# Redesigning a minibinder for an SseB N-terminal domain protein

The starting design is an 85-residue minibinder that meets its target along three stretches. Its first helix lies against a helical, partly nonpolar face, its middle strands and loops pair with the target's backbone, and its second and third helices cover neighbouring loops and helical surface. The target is an SseB protein N-terminal domain-containing protein from Rosistilla, and the sequence here may be just one domain of it.

Target sequence: MDDLSSESVNLQPWLLLSDAGPACWQMQDDRIALAMFTDQAKAQQYATNAQLQNSQCLQPSPIDLVRTMAMCVEGAIEVAVLDPDQNSARRVFDLPVILKKVRDDLRAGKPLTW

Starting design: MSKEERELLEFIERLLKYIEENGRNKSKYGYEFELENGEIIKGKPVLLSKEEFEERKSKYEPGFDKEAYEKFMKKLFKKLKKQNS

In silico complex, binder last:
Amino acid sequence: MDDLSSESVNLQPWLLLSDAGPACWQMQDDRIALAMFTDQAKAQQYATNAQLQNSQCLQPSPIDLVRTMAMCVEGAIEVAVLDPDQNSARRVFDLPVILKKVRDDLRAGKPLTW
Amino acid sequence: MSKEERELLEFIERLLKYIEENGRNKSKYGYEFELENGEIIKGKPVLLSKEEFEERKSKYEPGFDKEAYEKFMKKLFKKLKKQNS
């Protein structure tokens, strides 16, 4: 699922969730990003490699994913990374921009898709 | 629009208004952050402690609703049980 398009492609990323919240990724400039994964195996490997033993994989619904993103932005986590590993990531999402699209889609009665 | 979608829209609108008023929405990635080729972003895994996560949320917007956050996290864990198979 390496779709680069902003069109209505049904990307349903996985999260790693602990009692403190979703797993994150610290960028080199110290910004914190929400960690997302294209499949459960990548999320599990990340949890193992990063020793996040109390985390569990969750594939949220589109509404739950957006709410998670909004709560992250509320906490100054304004970036998400897709399929990060121990020291790099290639796919980065700007969460406020996603939220603007979601706002527009909800106002238009459109389904929440990626 | 469902009640859940309406509540989400209201939350997003309040949050985006706050971001615009406080000038914190300028990211060099824009919506094109989904591009795969050419850029490698350096970083490392972290798991914020509950205290660190709550501290960040309280600084970002006055009146951070901790009860709403905790209620939503419980909802996510409930859904996790349904998907854990």

All structures and binding outcomes described here come from computation, and none has been measured. Each mutant is made from, and compared with, the working design, meaning the best one so far. Changes are always in the binder.

## 1. K57M

Problem: What happens when Lys57, in the binder's second helix, becomes methionine?

Solution: K57M is predicted to boost binding, and this mutant becomes the working design. Lysine forms a salt bridge with target Glu74, hydrogen-bonds to the backbone of Met71 and rests on Gly75, whereas methionine only grazes them. Those losses do not explain the gain. It may come from adjustments elsewhere, including a new backbone hydrogen bond between binder Leu35 and target Arg90.

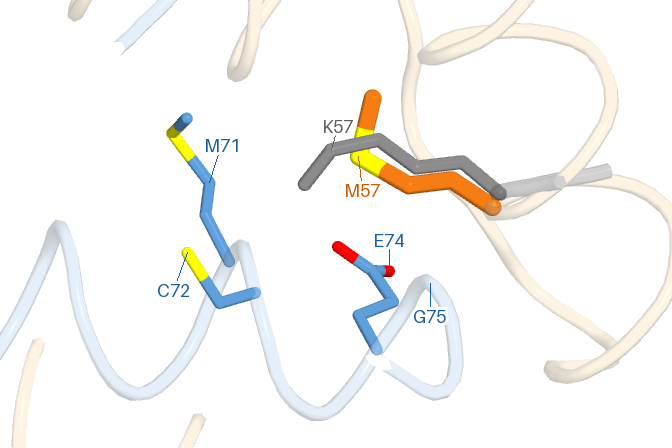
K57M beside target Met71, Glu74 and Gly75, with the old side chain gray, the new one orange and target residues blue. The close-ups each come from a single predicted structure, whose polar contacts are dashed; the discussion ignores those that don't recur across predictions.

## 2. I12L

Problem: How does leucine compare with Ile12 in the binder's first helix?

Solution: I12L is predicted to be harmless but no better, so it is not kept. Both isomers sit against target Leu99 and Val102, and leucine also reaches Arg103. This nonpolar patch seems to accept either branching pattern.

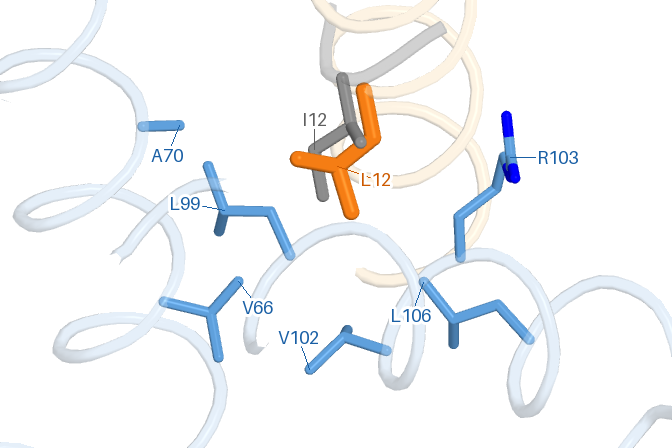
I12L among target residues including Leu99, Val102 and Arg103.

## 3. V46I

Problem: What does enlarging Val46 to isoleucine do in the binder's second strand?

Solution: Predicted binding holds steady with V46I, and valine stays. Either residue makes a backbone hydrogen bond with target Cys24 and lies against Cys24, Trp25, Gln26 and Ile32. Both are beta-branched and suit a strand, and the extra carbon finds no new partner.

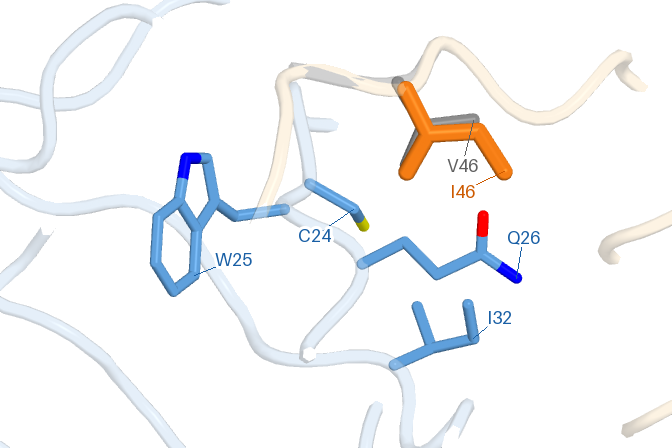
V46I with target Cys24, Trp25, Gln26 and Ile32.

## 4. Y69S

Problem: What if Tyr69, in the binder's third helix, shrinks to serine?

Solution: Y69S is predicted to be neutral and is set aside. Tyrosine hydrogen-bonds to the backbone of target Ala20 and leans on Met71, while serine hardly reaches Met71. The tyrosine's contacts apparently contribute little.

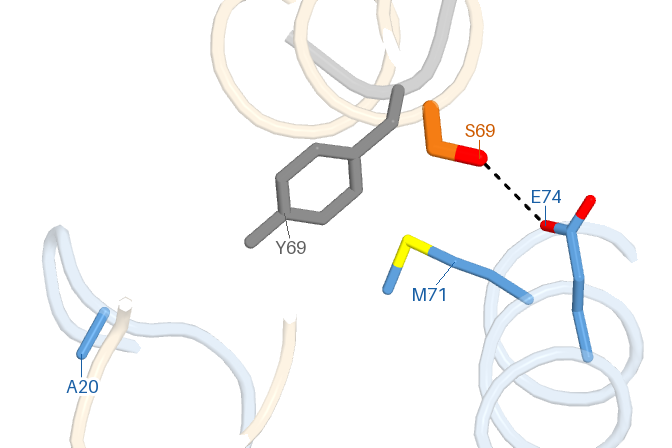
Y69S near target Ala20, Met71 and Glu74.

## 5. F64I

Problem: How does isoleucine fare in place of Phe64, in the loop between the binder's second and third helices?

Solution: F64I is predicted to diminish binding, so phenylalanine remains. Isoleucine makes fuller contact with target Glu74 than the ring does, which leaves the decline unexplained locally. Farther off, binder Glu34 loses contact with target Arg91, and binder Leu35 and Gln83 lose hydrogen bonds to the target's backbone, suggesting a wider shift.

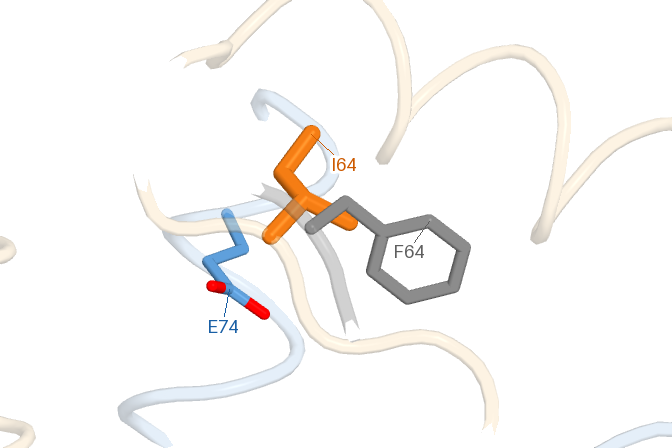
F64I next to target Glu74.

## 6. F72Y

Problem: What follows from turning Phe72, in the binder's third helix, into tyrosine?

Solution: F72Y is predicted to be harmful and is dropped. Phenylalanine nestles against target Asp64, Arg67, Thr68 and Met71, but tyrosine keeps only Arg67 and Met71. The added hydroxyl needs both room and a polar partner, and may keep the ring from seating as before.

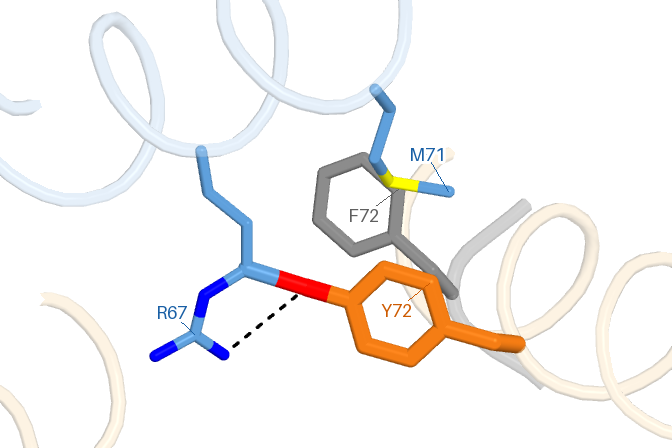
F72Y near target Arg67 and Met71, with the old binder laid onto the new pose.

## 7. E34Y

Problem: What is the effect of tyrosine in place of Glu34, in the binder's first strand?

Solution: E34Y is predicted to leave binding much as it is, and glutamate stays. Both residues touch target Arg91, and tyrosine adds a hydrogen bond to it. The neighbouring backbone bond between binder Leu35 and target Arg90 disappears, perhaps offsetting that gain.

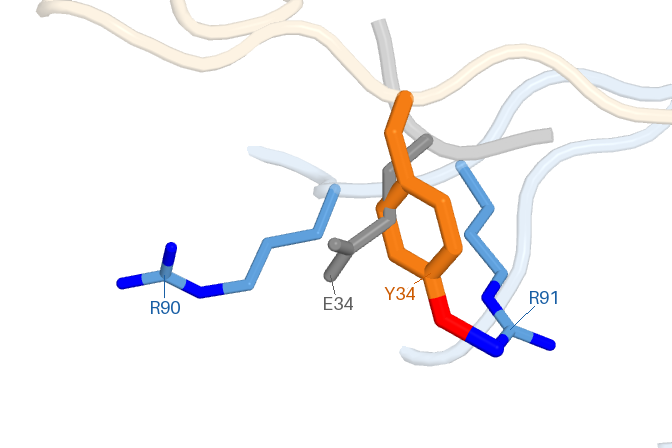
E34Y alongside target Arg90 and Arg91.

## 8. E4D

Problem: Does shortening Glu4 to aspartate, early in the binder's first helix, make a difference?

Solution: No real difference in binding is predicted, and E4D is not adopted. Aspartate preserves the contact with target Ile63 while no longer placing a negative charge close to target Asp64. Any repulsion there is probably minor.

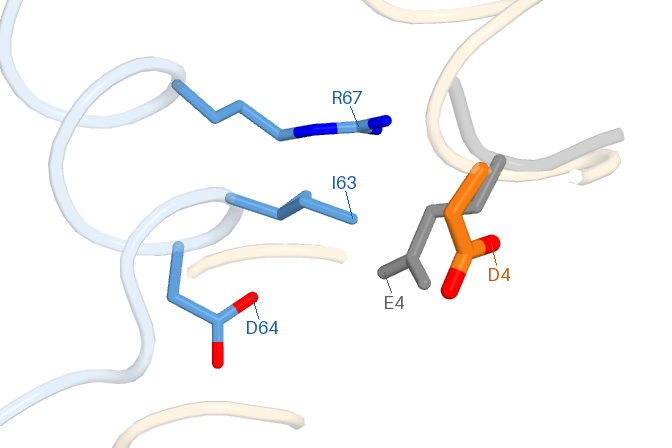
E4D with target Ile63, Asp64 and Arg67.

## 9. F72S

Problem: What happens when binder Phe72 becomes serine?

Solution: F72S is predicted to diminish binding, and the working design keeps its ring. Serine gives up target Asp64, Arg67 and Thr68 and only brushes Met71. Taken with the tyrosine mutant, this suggests the site favors a large nonpolar side chain that fits closely against the target helix.

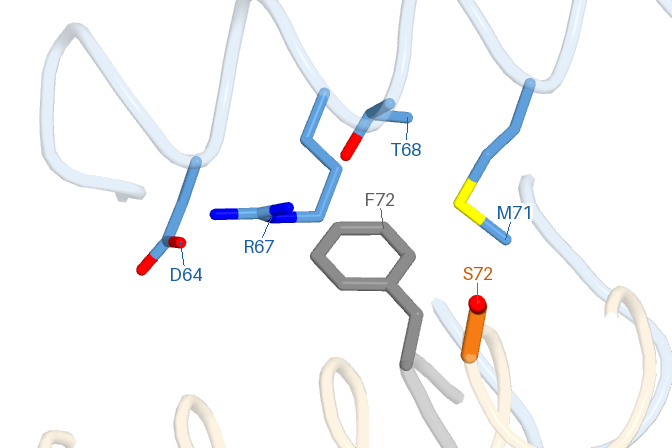
F72S facing target Asp64, Arg67, Thr68 and Met71.

## 10. Y31T

Problem: How does threonine do in place of Tyr31, in the loop before the binder's first strand?

Solution: Y31T is predicted to be harmless, with no gain to carry forward. In the working design, tyrosine merely skims target Phe93, Asp94 and Val97, and threonine still skims Asp94 and Val97. There seems to be little to lose.

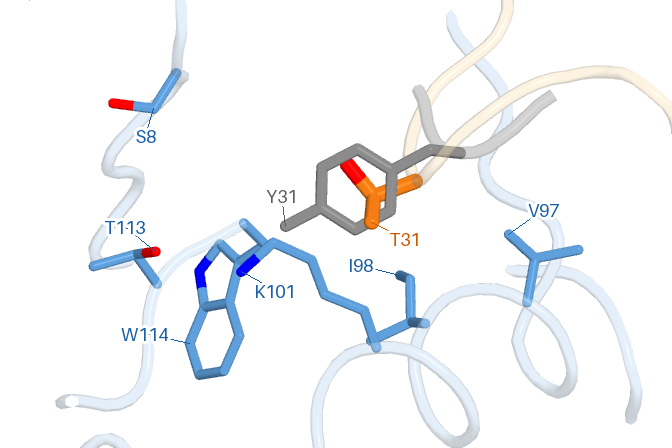
Y31T amid target residues including Val97, Ile98, Lys101 and Trp114.

## 11. K79R

Problem: What comes of exchanging Lys79 for arginine in the binder's third helix?

Solution: Binding is predicted to stay level with K79R, so lysine is retained. Each forms a salt bridge with target Asp64, and either positive group appears to serve.

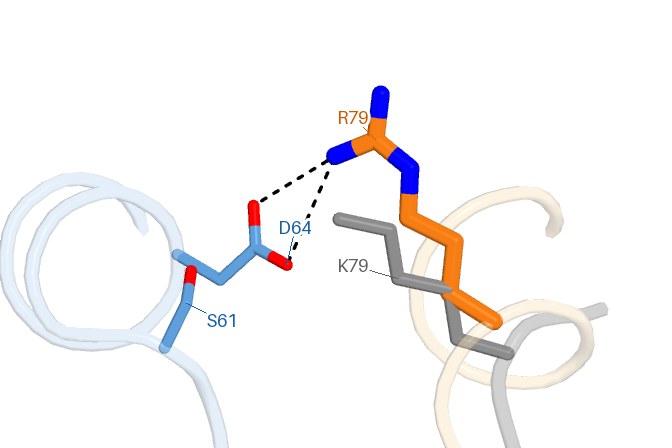
K79R near target Ser61 and Asp64.

## 12. F53I

Problem: What if Phe53, in the binder's second helix, becomes isoleucine?

Solution: F53I is predicted to be neutral and is not kept. Phenylalanine touches target Ala20, Pro22 and Ile77, while the smaller isoleucine reaches only Ala20. The ring's hold on Pro22 and Ile77 may be too light to matter.

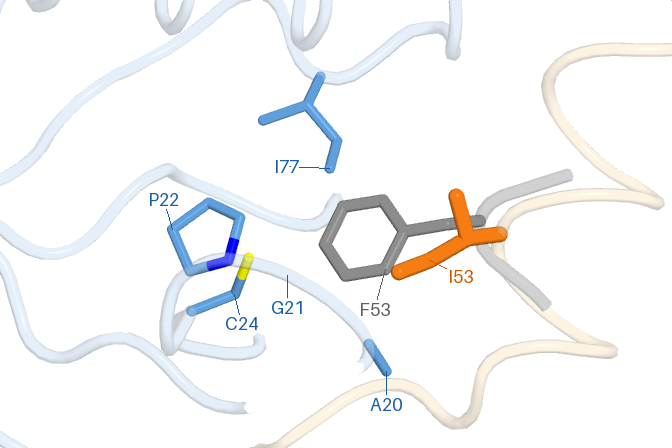
F53I with target residues including Ala20, Pro22 and Ile77.

## 13. F53W

Problem: What if binder Phe53 becomes tryptophan?

Solution: F53W is predicted to be helpful, and it joins K57M in the working design. Tryptophan keeps target Ala20, Pro22 and Ile77 and extends to Gly21, Cys24, Met71 and Cys72. Binder Met73 also gains contact with target Ala20, though binder Phe72 lets go of target Met71. The broad indole probably fills a largely nonpolar hollow between loop and helix that neither phenylalanine nor isoleucine can span.

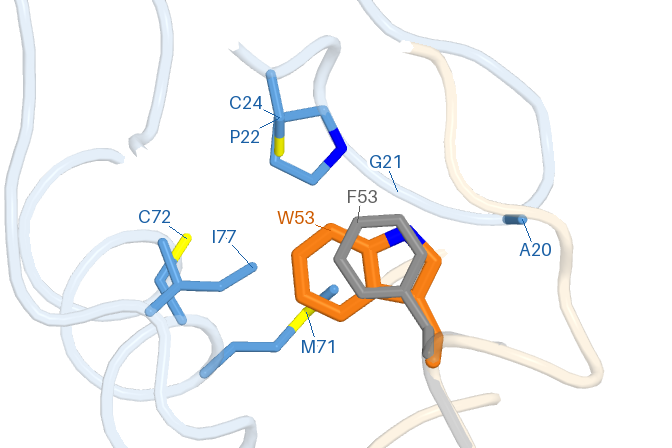
F53W with target Ala20, Gly21, Pro22, Cys24, Met71, Cys72 and Ile77.

## 14. E61N

Problem: How does asparagine compare with Glu61, in the loop after the binder's second helix?

Solution: E61N leaves predicted binding about the same, and glutamate stays. Glutamate has no lasting contact with the target, whereas asparagine touches and hydrogen-bonds to target Glu74. Such a bond competes with water, which may be why it adds so little.

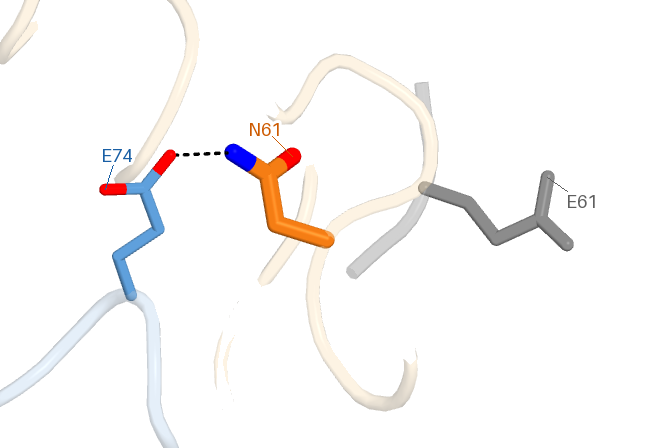
E61N beside target Glu74.

## 15. V46I

Problem: What does isoleucine do in place of binder Val46 now that Trp53 is present?

Solution: V46I is again predicted to be neutral and is left out. The backbone bond to target Cys24 and the contacts with Cys24, Trp25 and Gln26 all persist. Although the tryptophan also touches Cys24, it does not seem to alter what this strand position accepts.

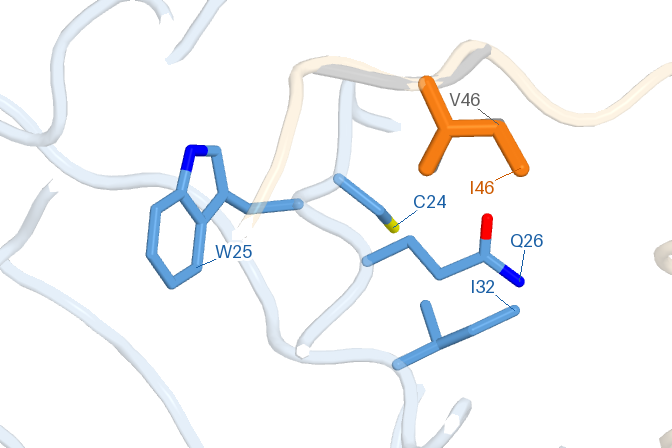
V46I alongside target Cys24, Trp25, Gln26 and Ile32.

## 16. F11L

Problem: What results from replacing Phe11 with leucine in the binder's first helix?

Solution: F11L is predicted to be harmless, but the working design stays as it is. Leucine holds on to target Arg67 and Ala70 and loses Glu74. A smaller nonpolar side chain appears sufficient here.

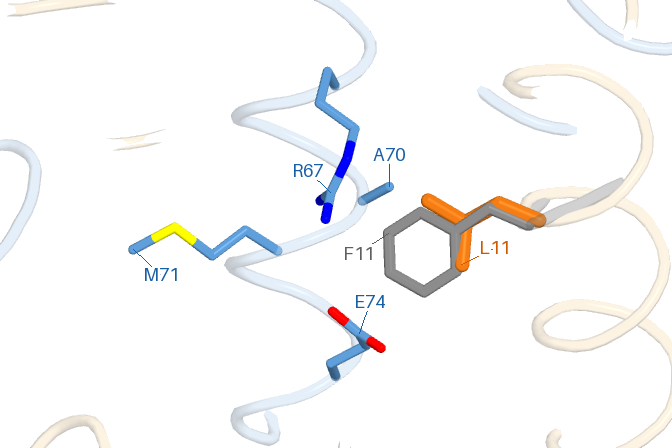
F11L facing target Arg67, Ala70, Met71 and Glu74.

## 17. F64T

Problem: How does threonine fare in place of the binder's loop residue Phe64?

Solution: F64T is predicted to be harmful and is discarded. Threonine hydrogen-bonds to target Glu74 through both backbone and side chain, where phenylalanine scarcely makes contact. However, binder Trp53 loses target Met71, and binder Arg56 loses its bond to the backbone of target Ala76. Since isoleucine also does worse despite closer contact, the ring may support the binder's own shape.

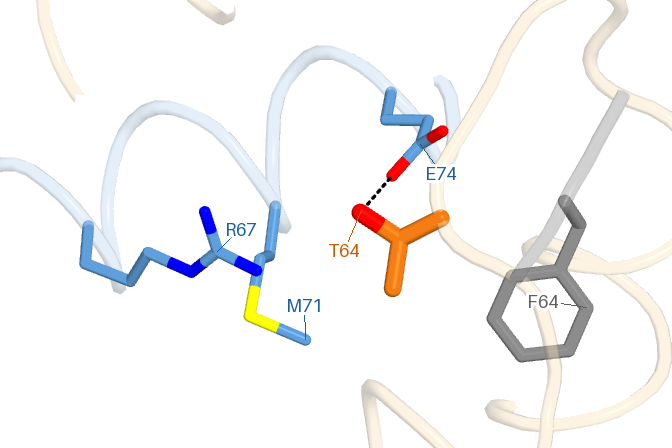
F64T near target Arg67, Met71 and Glu74.

## The final design

The best design overall is K57M+F53W. It is predicted to bind far better than the starting design, and its interface is modelled with confidence.

Final sequence: MSKEERELLEFIERLLKYIEENGRNKSKYGYEFELENGEIIKGKPVLLSKEEWEERMSKYEPGFDKEAYEKFMKKLFKKLKKQNS

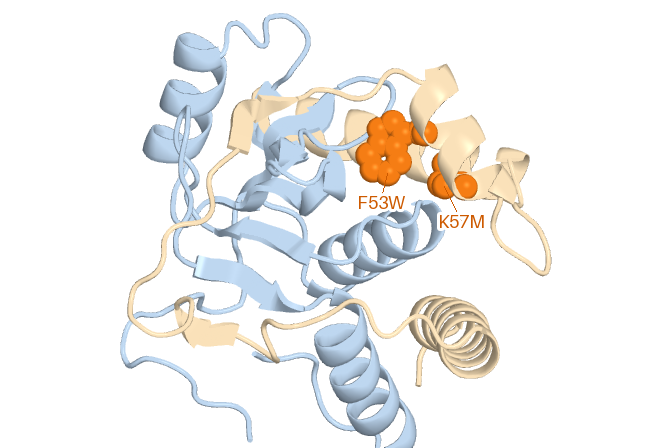
The whole final complex, with the target pale blue, the binder pale orange and the side chains changed by K57M+F53W as orange spheres.

## What this target wants from a binder

The predictions favor well-fitted aromatic side chains at binder positions 53 and 72. Tryptophan at 53 spans from the target's Ala20 loop to Met71, Cys72 and Ile77, while phenylalanine at 72 lies along target Asp64, Arg67 and Thr68. They also favor methionine over lysine at 57, and phenylalanine at 64, although direct contacts explain neither preference.

In the modelled interface, nonpolar binder residues Leu8, Leu9, Phe11, Ile12, Leu15 and Leu16 cover the target's helical face, with leucine also acceptable at 11 or 12. Binder residues 41 to 46 supply backbone pairing, with valine or isoleucine at 46. Binder Leu76, Phe77 and Leu80 cover the area around target Leu17 and Leu58, while Lys75 and either lysine or arginine at 79 complement target Asp64. Many of these positions are never varied, so their importance is inferred from the structure alone.

The changes to avoid, by these predictions, are tyrosine or serine at binder position 72 and isoleucine or threonine at 64. New hydrogen bonds from positions 34, 61 and 64 bring no predicted gain, whereas broader nonpolar contact from position 53 does.